Mutating a minibinder against a Clostridium MerR family regulator

The target is a MerR family transcriptional regulator from Clostridium, possibly just one domain of it.

Target sequence: MTIIVNDKLYSIDQICELFKIENFNLSYIEKTVGLNIKRNNDSEKIYNQNNIKTLKLIFELNDIGLDYKEVKRVLNQYN

Starting binder sequence: SKRLKRLLELVDKAEKGDIDAAIEAFALMIIFFGNGLPKGDRKIVAKVFKKLVSNRPKDERWDKAFKYVEKLIKEFKKKKKKDEDED

Folding the sequences together gives this model.
Amino acid sequence: MTIIVNDKLYSIDQICELFKIENFNLSYIEKTVGLNIKRNNDSEKIYNQNNIKTLKLIFELNDIGLDYKEVKRVLNQYN
Amino acid sequence: SKRLKRLLELVDKAEKGDIDAAIEAFALMIIFFGNGLPKGDRKIVAKVFKKLVSNRPKDERWDKAFKYVEKLIKEFKKKKKKDEDED
């Protein structure tokens, strides 16, 4: 039985620290790529493991020269 | 699979000198490694990577993407060594 193995949720501050990025830039990237992040009852963003995996992929594609609109297109086609 | 078929199409274009297709092929490989690959597909991706490298153009974006995918392949080989006790 493998139901609840990793249920960790991360705050936006933890994500910004993990990726060494500022809140404003992260929000811009999320909007540009079309990444929907869940929010808690206080309207604070909460990130799960799939969100982190997707963000890592977004940054990797950007690092090889794709801008964030191109990243959105490629992820929509192939992911 | 559809993803592997598309990868092969991009590589064919890259061999004909299409650098944008080569960059997209590298991007697709990065996506494959991020989502996990069955062992059979790893062989195909490794062969495709070798084909892309054999026609190396003079292009800074190509070089950056190549180095990134090469790093991913090396990391994947390290994971395979850790999983060898199953084999």

Every structure and effect described here comes from a predictive model, and no binding has been measured.

Q: The starting binder is the reference. What does A27S+K64Y+A65V, in its second and fourth helices, do?

A: Predicted affinity decreases. Neither binder can be placed reliably on the target, so no contacts explain the drop.

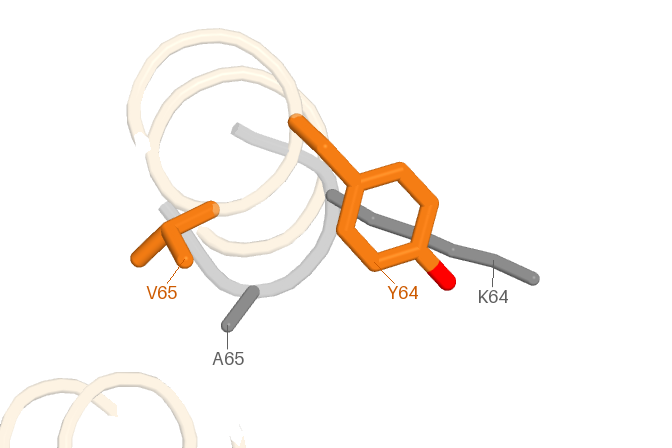
K64Y+A65V, with the old binder laid onto the new pose and old side chains gray, new ones orange; no target residue (blue in these close-ups) is near enough to draw. Here and below, any dashes link polar atoms that lie close in one sampled model; a bond that most other predictions lack is treated as absent in the text.

Q: What about E24W, in the binder's second helix?

A: Computed binding goes down. A large aromatic replaces an acid, but the binding mode stays uncertain, as does the cause.

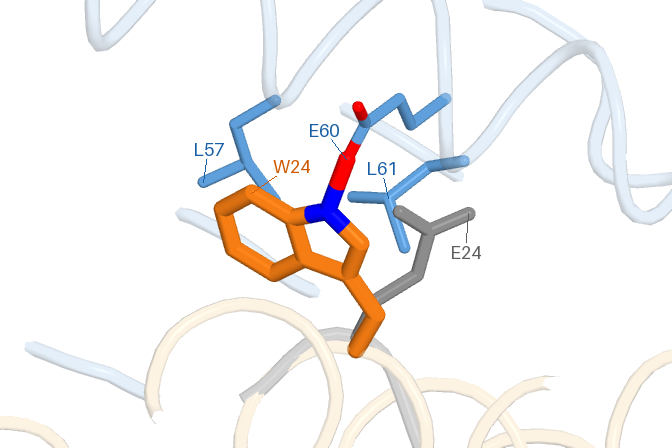
E24W with target Leu57, Glu60 and Leu61, the old binder laid onto the new pose.

Q: How does R3L, in the first helix, fare?

A: Predicted affinity is essentially unchanged. Trading this positive charge for a hydrophobic group leaves the binder's placement unresolved.

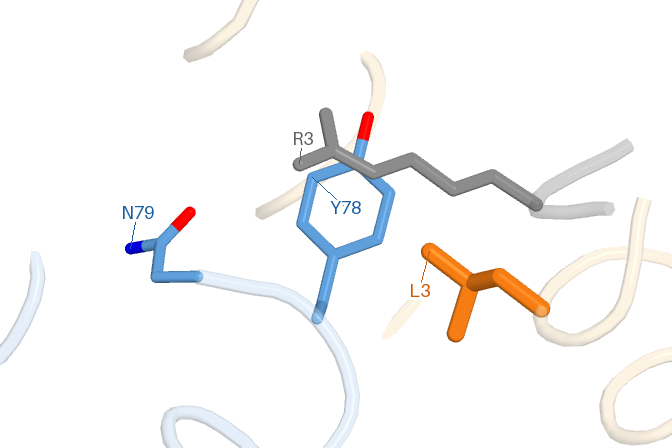
R3L with target Tyr78 and Asn79.

Q: What comes of three phenylalanines, L10F+A27F+K64F?

A: The predicted effect is negative. Aromatic rings help when they have a surface to fit, and no dependable fit emerges here.

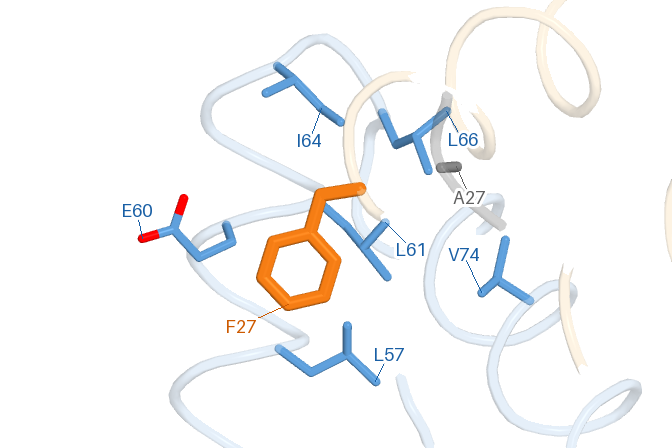
A27F with target residues including Leu57, Leu61 and Val74.

Q: What happens with Y68R, in the fourth helix?

A: Computed binding holds about level. A pose does emerge, with binder Arg68 lying against target Glu60 and forming a salt bridge, a pairing of opposite charges. The starting binder remains the reference.

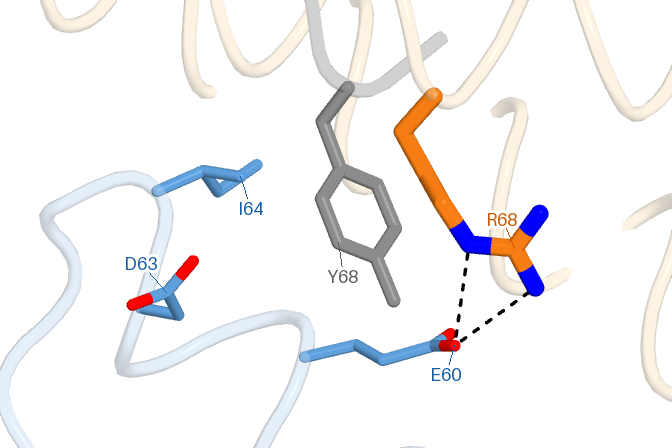
Y68R with target Glu60, Asp63 and Ile64.

Q: And R3N+I30W+K64H, spread over three helices?

A: Predicted affinity decreases. With no trustworthy pose and three changes at once, no single mutation can be blamed.

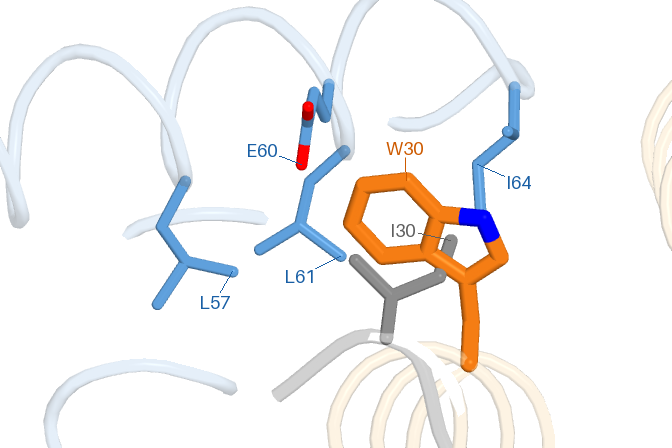
I30W with target Leu57, Glu60, Leu61 and Ile64.

Q: What does A27M do by itself?

A: Computed binding goes down, again without a settled pose. Serine and phenylalanine here also belong to weaker candidates, so binder position 27 may prefer something both small and nonpolar, though only methionine is tested alone.

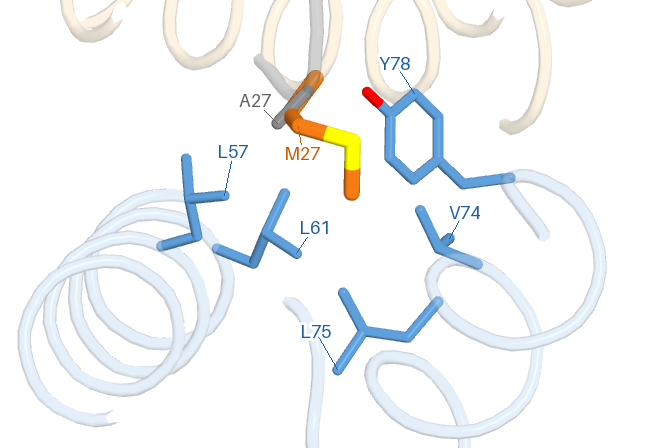
A27M with target residues including Leu61, Val74 and Tyr78, the old binder laid onto the new pose.

Q: How does I31V+E60K+K64R compare?

A: The predicted effect is roughly neutral, so the mutations are not kept. The candidate does find a position, with its Val31 against target Leu61, Leu75 and Tyr78, and its Arg64 against target Ile64. Binder Lys60 makes no consistent contact.

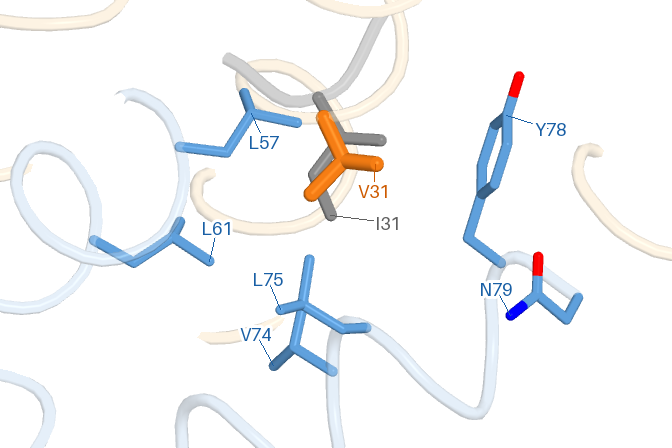
I31V with target residues including Leu61, Leu75 and Tyr78.

Q: What about K64R alone?

A: Predicted affinity hardly moves. The swap preserves the positive charge, and the binding mode is as unclear as in the reference.

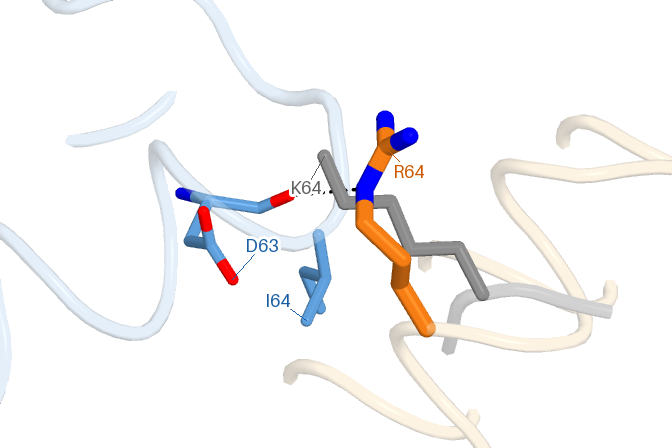
K64R with target Asp63 and Ile64.

Q: What follows from G34R, in the second helix?

A: Computed binding goes up, and this candidate becomes the reference. The previously unplaced binder now docks, with its Arg34 forming a salt bridge to target Glu60, despite the like charge of target Lys56 nearby. Glycine has no side chain to offer, so the new pairing probably contributes. Arginine also suits a helix better.

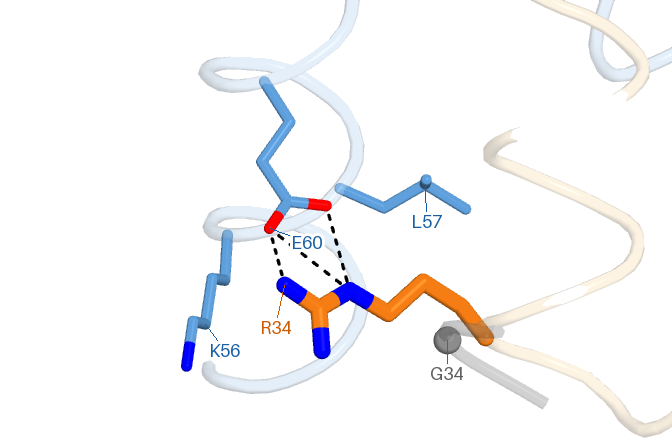
G34R with target Lys56, Leu57 and Glu60.

Q: With Arg34 in the binder, what does D20E+F32L+R61K do?

A: The predicted effect is positive, and all three mutations carry forward. The contacts do little to explain why. Binder position 20 has no lasting partner either way, position 61 still only grazes target Ile64, and Leu32 gives up the packing that Phe32 had on target Tyr78. Elsewhere, binder Ile31 picks up target Asn79, while binder Glu24 leaves target Val74.

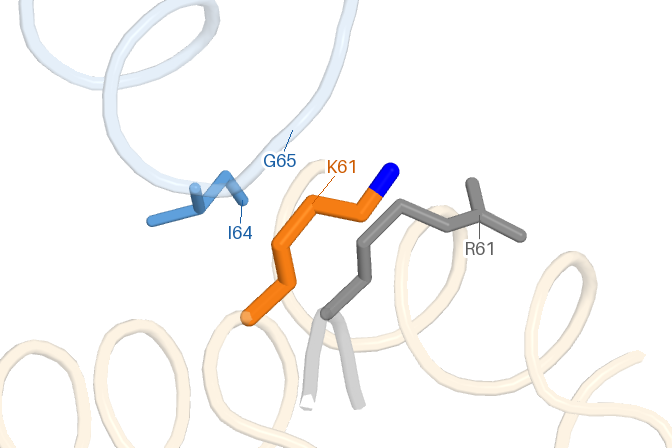
R61K with target Ile64 and Gly65.

Q: What about E24D+L28E, both in the second helix?

A: Predicted affinity decreases sharply, and the pose is no longer reliable. In the reference, binder Glu24 forms a salt bridge with target Arg73 and a hydrogen bond with target Tyr78, on which binder Leu28 also rests. The shorter aspartate may not reach these partners, and glutamate at 28 puts a charge where a nonpolar group met the ring. Either could be responsible.

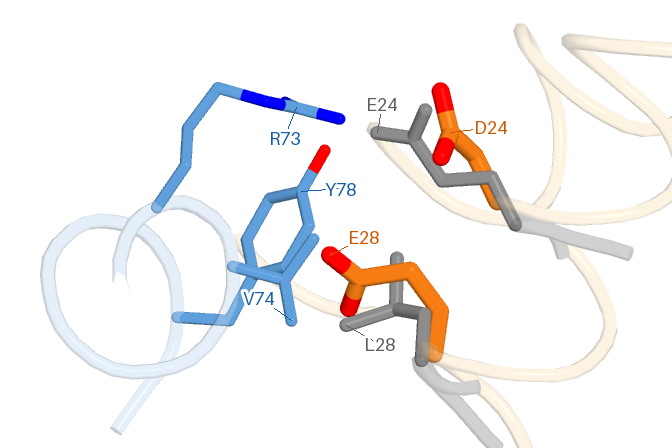
E24D+L28E laid onto the earlier pose, with target Arg73, Val74 and Tyr78.

Q: How does E24K+F26A+A65R fare?

A: Computed binding goes down steeply, and the docking becomes uncertain. Lysine at binder position 24 could repel target Arg73, the glutamate's former partner. Binder Ala65 had packed against target Ile64, where arginine may be too bulky. Binder Phe26 only brushed that isoleucine, but its ring might support the binder's own fold. These possibilities cannot be separated.

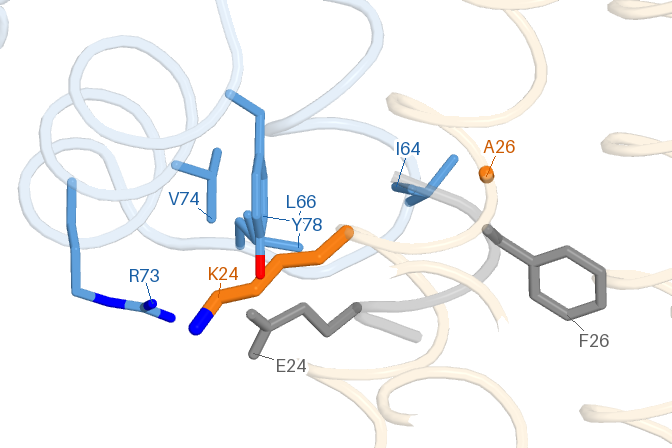
E24K+F26A laid onto the earlier pose, with target residues including Ile64, Arg73 and Tyr78.

Q: What does R6K+L28F, across the first two helices, bring?

A: Predicted affinity increases, giving a new reference. Where binder Leu28 touched target Tyr78, Phe28 covers both Gln77 and Tyr78, and that broader nonpolar surface may be what helps. Binder Lys6 merely skims target Gln77, giving up the packing and hydrogen bond that Arg6 had with Tyr78.

Other contacts shift too. Binder Lys2 hydrogen bonds to the backbone of target Asn79, binder Glu20 pairs with target Arg73, and binder Leu32 meets target Tyr78. Binder Glu24 loses its hydrogen bond to that tyrosine, and binder Ile31 and Asn35 let go of target Asn79.

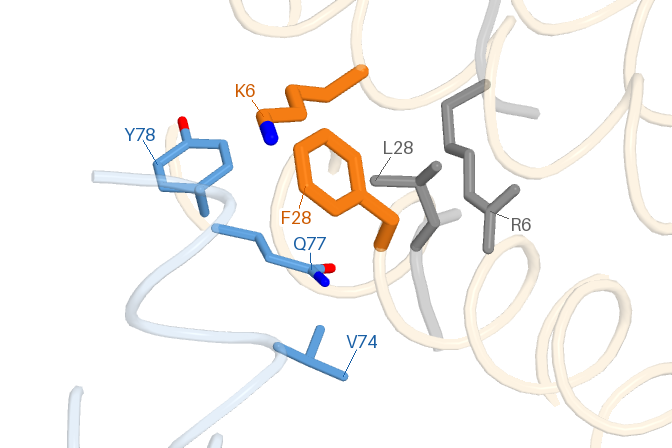
R6K+L28F with target Val74, Gln77 and Tyr78.

Q: What happens with K2F, near the binder's N-terminus?

A: Computed binding stays much the same, and the reference stands. The lysine's hydrogen bond to the backbone of target Asn79 gives way to a glancing contact with target Gln77, which suggests that this bond matters little.

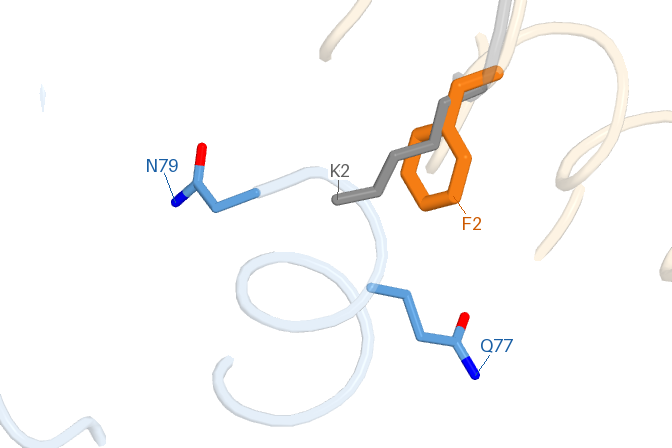
K2F with target Gln77 and Asn79.

Q: And L10M, in the same helix?

A: The predicted effect is positive, so the mutation is kept. Binder Leu10 scarcely reached target Gln77, whereas Met10 packs against it, plausibly because methionine is longer and more flexible. Binder Ile30 also gains contact with target Glu60. The gain comes even though binder Lys2 loses its hydrogen bond and binder Glu20 its salt bridge.

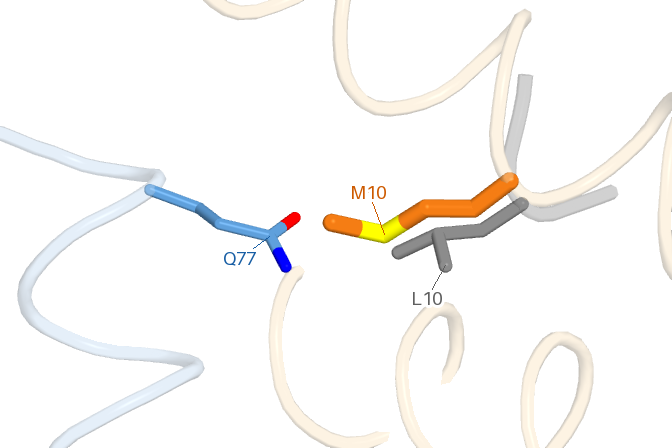
L10M with target Gln77.

Q: What does R3H+K64R+Y68R do to this reference?

A: Predicted affinity increases, and the candidate is adopted. Binder Tyr68 had a hydrogen bond to target Glu60, while Arg68 forms salt bridges with both Glu60 and Asp63 and still packs on target Glu60 and Ile64. Binder position 64 stays against target Ile64, its hydrogen bond moving from the backbone of Asp63 to that of Ile64. Binder His3 keeps the arginine's packing and backbone hydrogen bond at target Tyr78, and binder Ile30 loses touch with target Ile64.

The new charge pairs are a plausible cause, though no mutation is isolated here. Y68R and K64R were each neutral in the starting binder, so their value may depend on their surroundings.

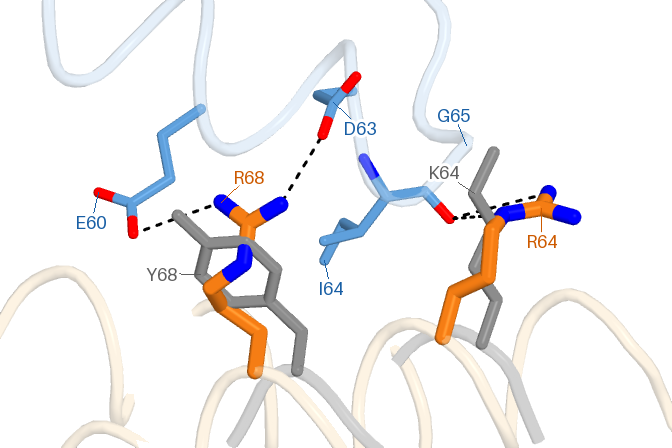
K64R+Y68R with target Glu60, Asp63, Ile64 and Gly65.

This last candidate is the best overall, with a confidently modelled interface and far better computed binding than the start. It carries R3H+R6K+L10M+D20E+L28F+F32L+G34R+R61K+K64R+Y68R.

Final binder sequence: SKHLKKLLEMVDKAEKGDIEAAIEAFAFMIILFRNGLPKGDRKIVAKVFKKLVSNRPKDEKWDRAFKRVEKLIKEFKKKKKKDEDED

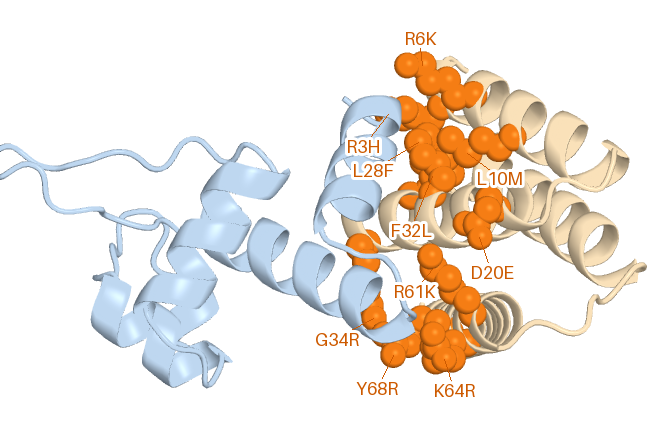
The final complex, with the target pale blue, the binder pale orange and side chains that differ from the start as orange spheres.

The predictions favor nonpolar side chains along the binder's second helix. Ile31 lies against target Leu57, Leu61, Val74, Leu75 and Tyr78, flanked by binder Ile30, Leu32, a small Ala27 and an aromatic Phe28. From the first helix, a flexible Met10 packs on target Gln77, while binder Lys6 and His3 donate hydrogen bonds to the backbone of target Gln77 and Tyr78.

Long, positive side chains suit the target's acidic residues. Binder Arg34 and Arg68 pair with target Glu60, Arg68 also reaches target Asp63, and binder Lys61 pairs with target Glu70. Binder Arg64 packs on target Ile64.

The predictions also favor keeping binder Glu24, which ends up against target Val74, since every candidate replacing it does worse. They argue against enlarging binder Ala27 and, more tentatively because these changes come in combinations, against an acid at binder position 28 or more bulk at 65.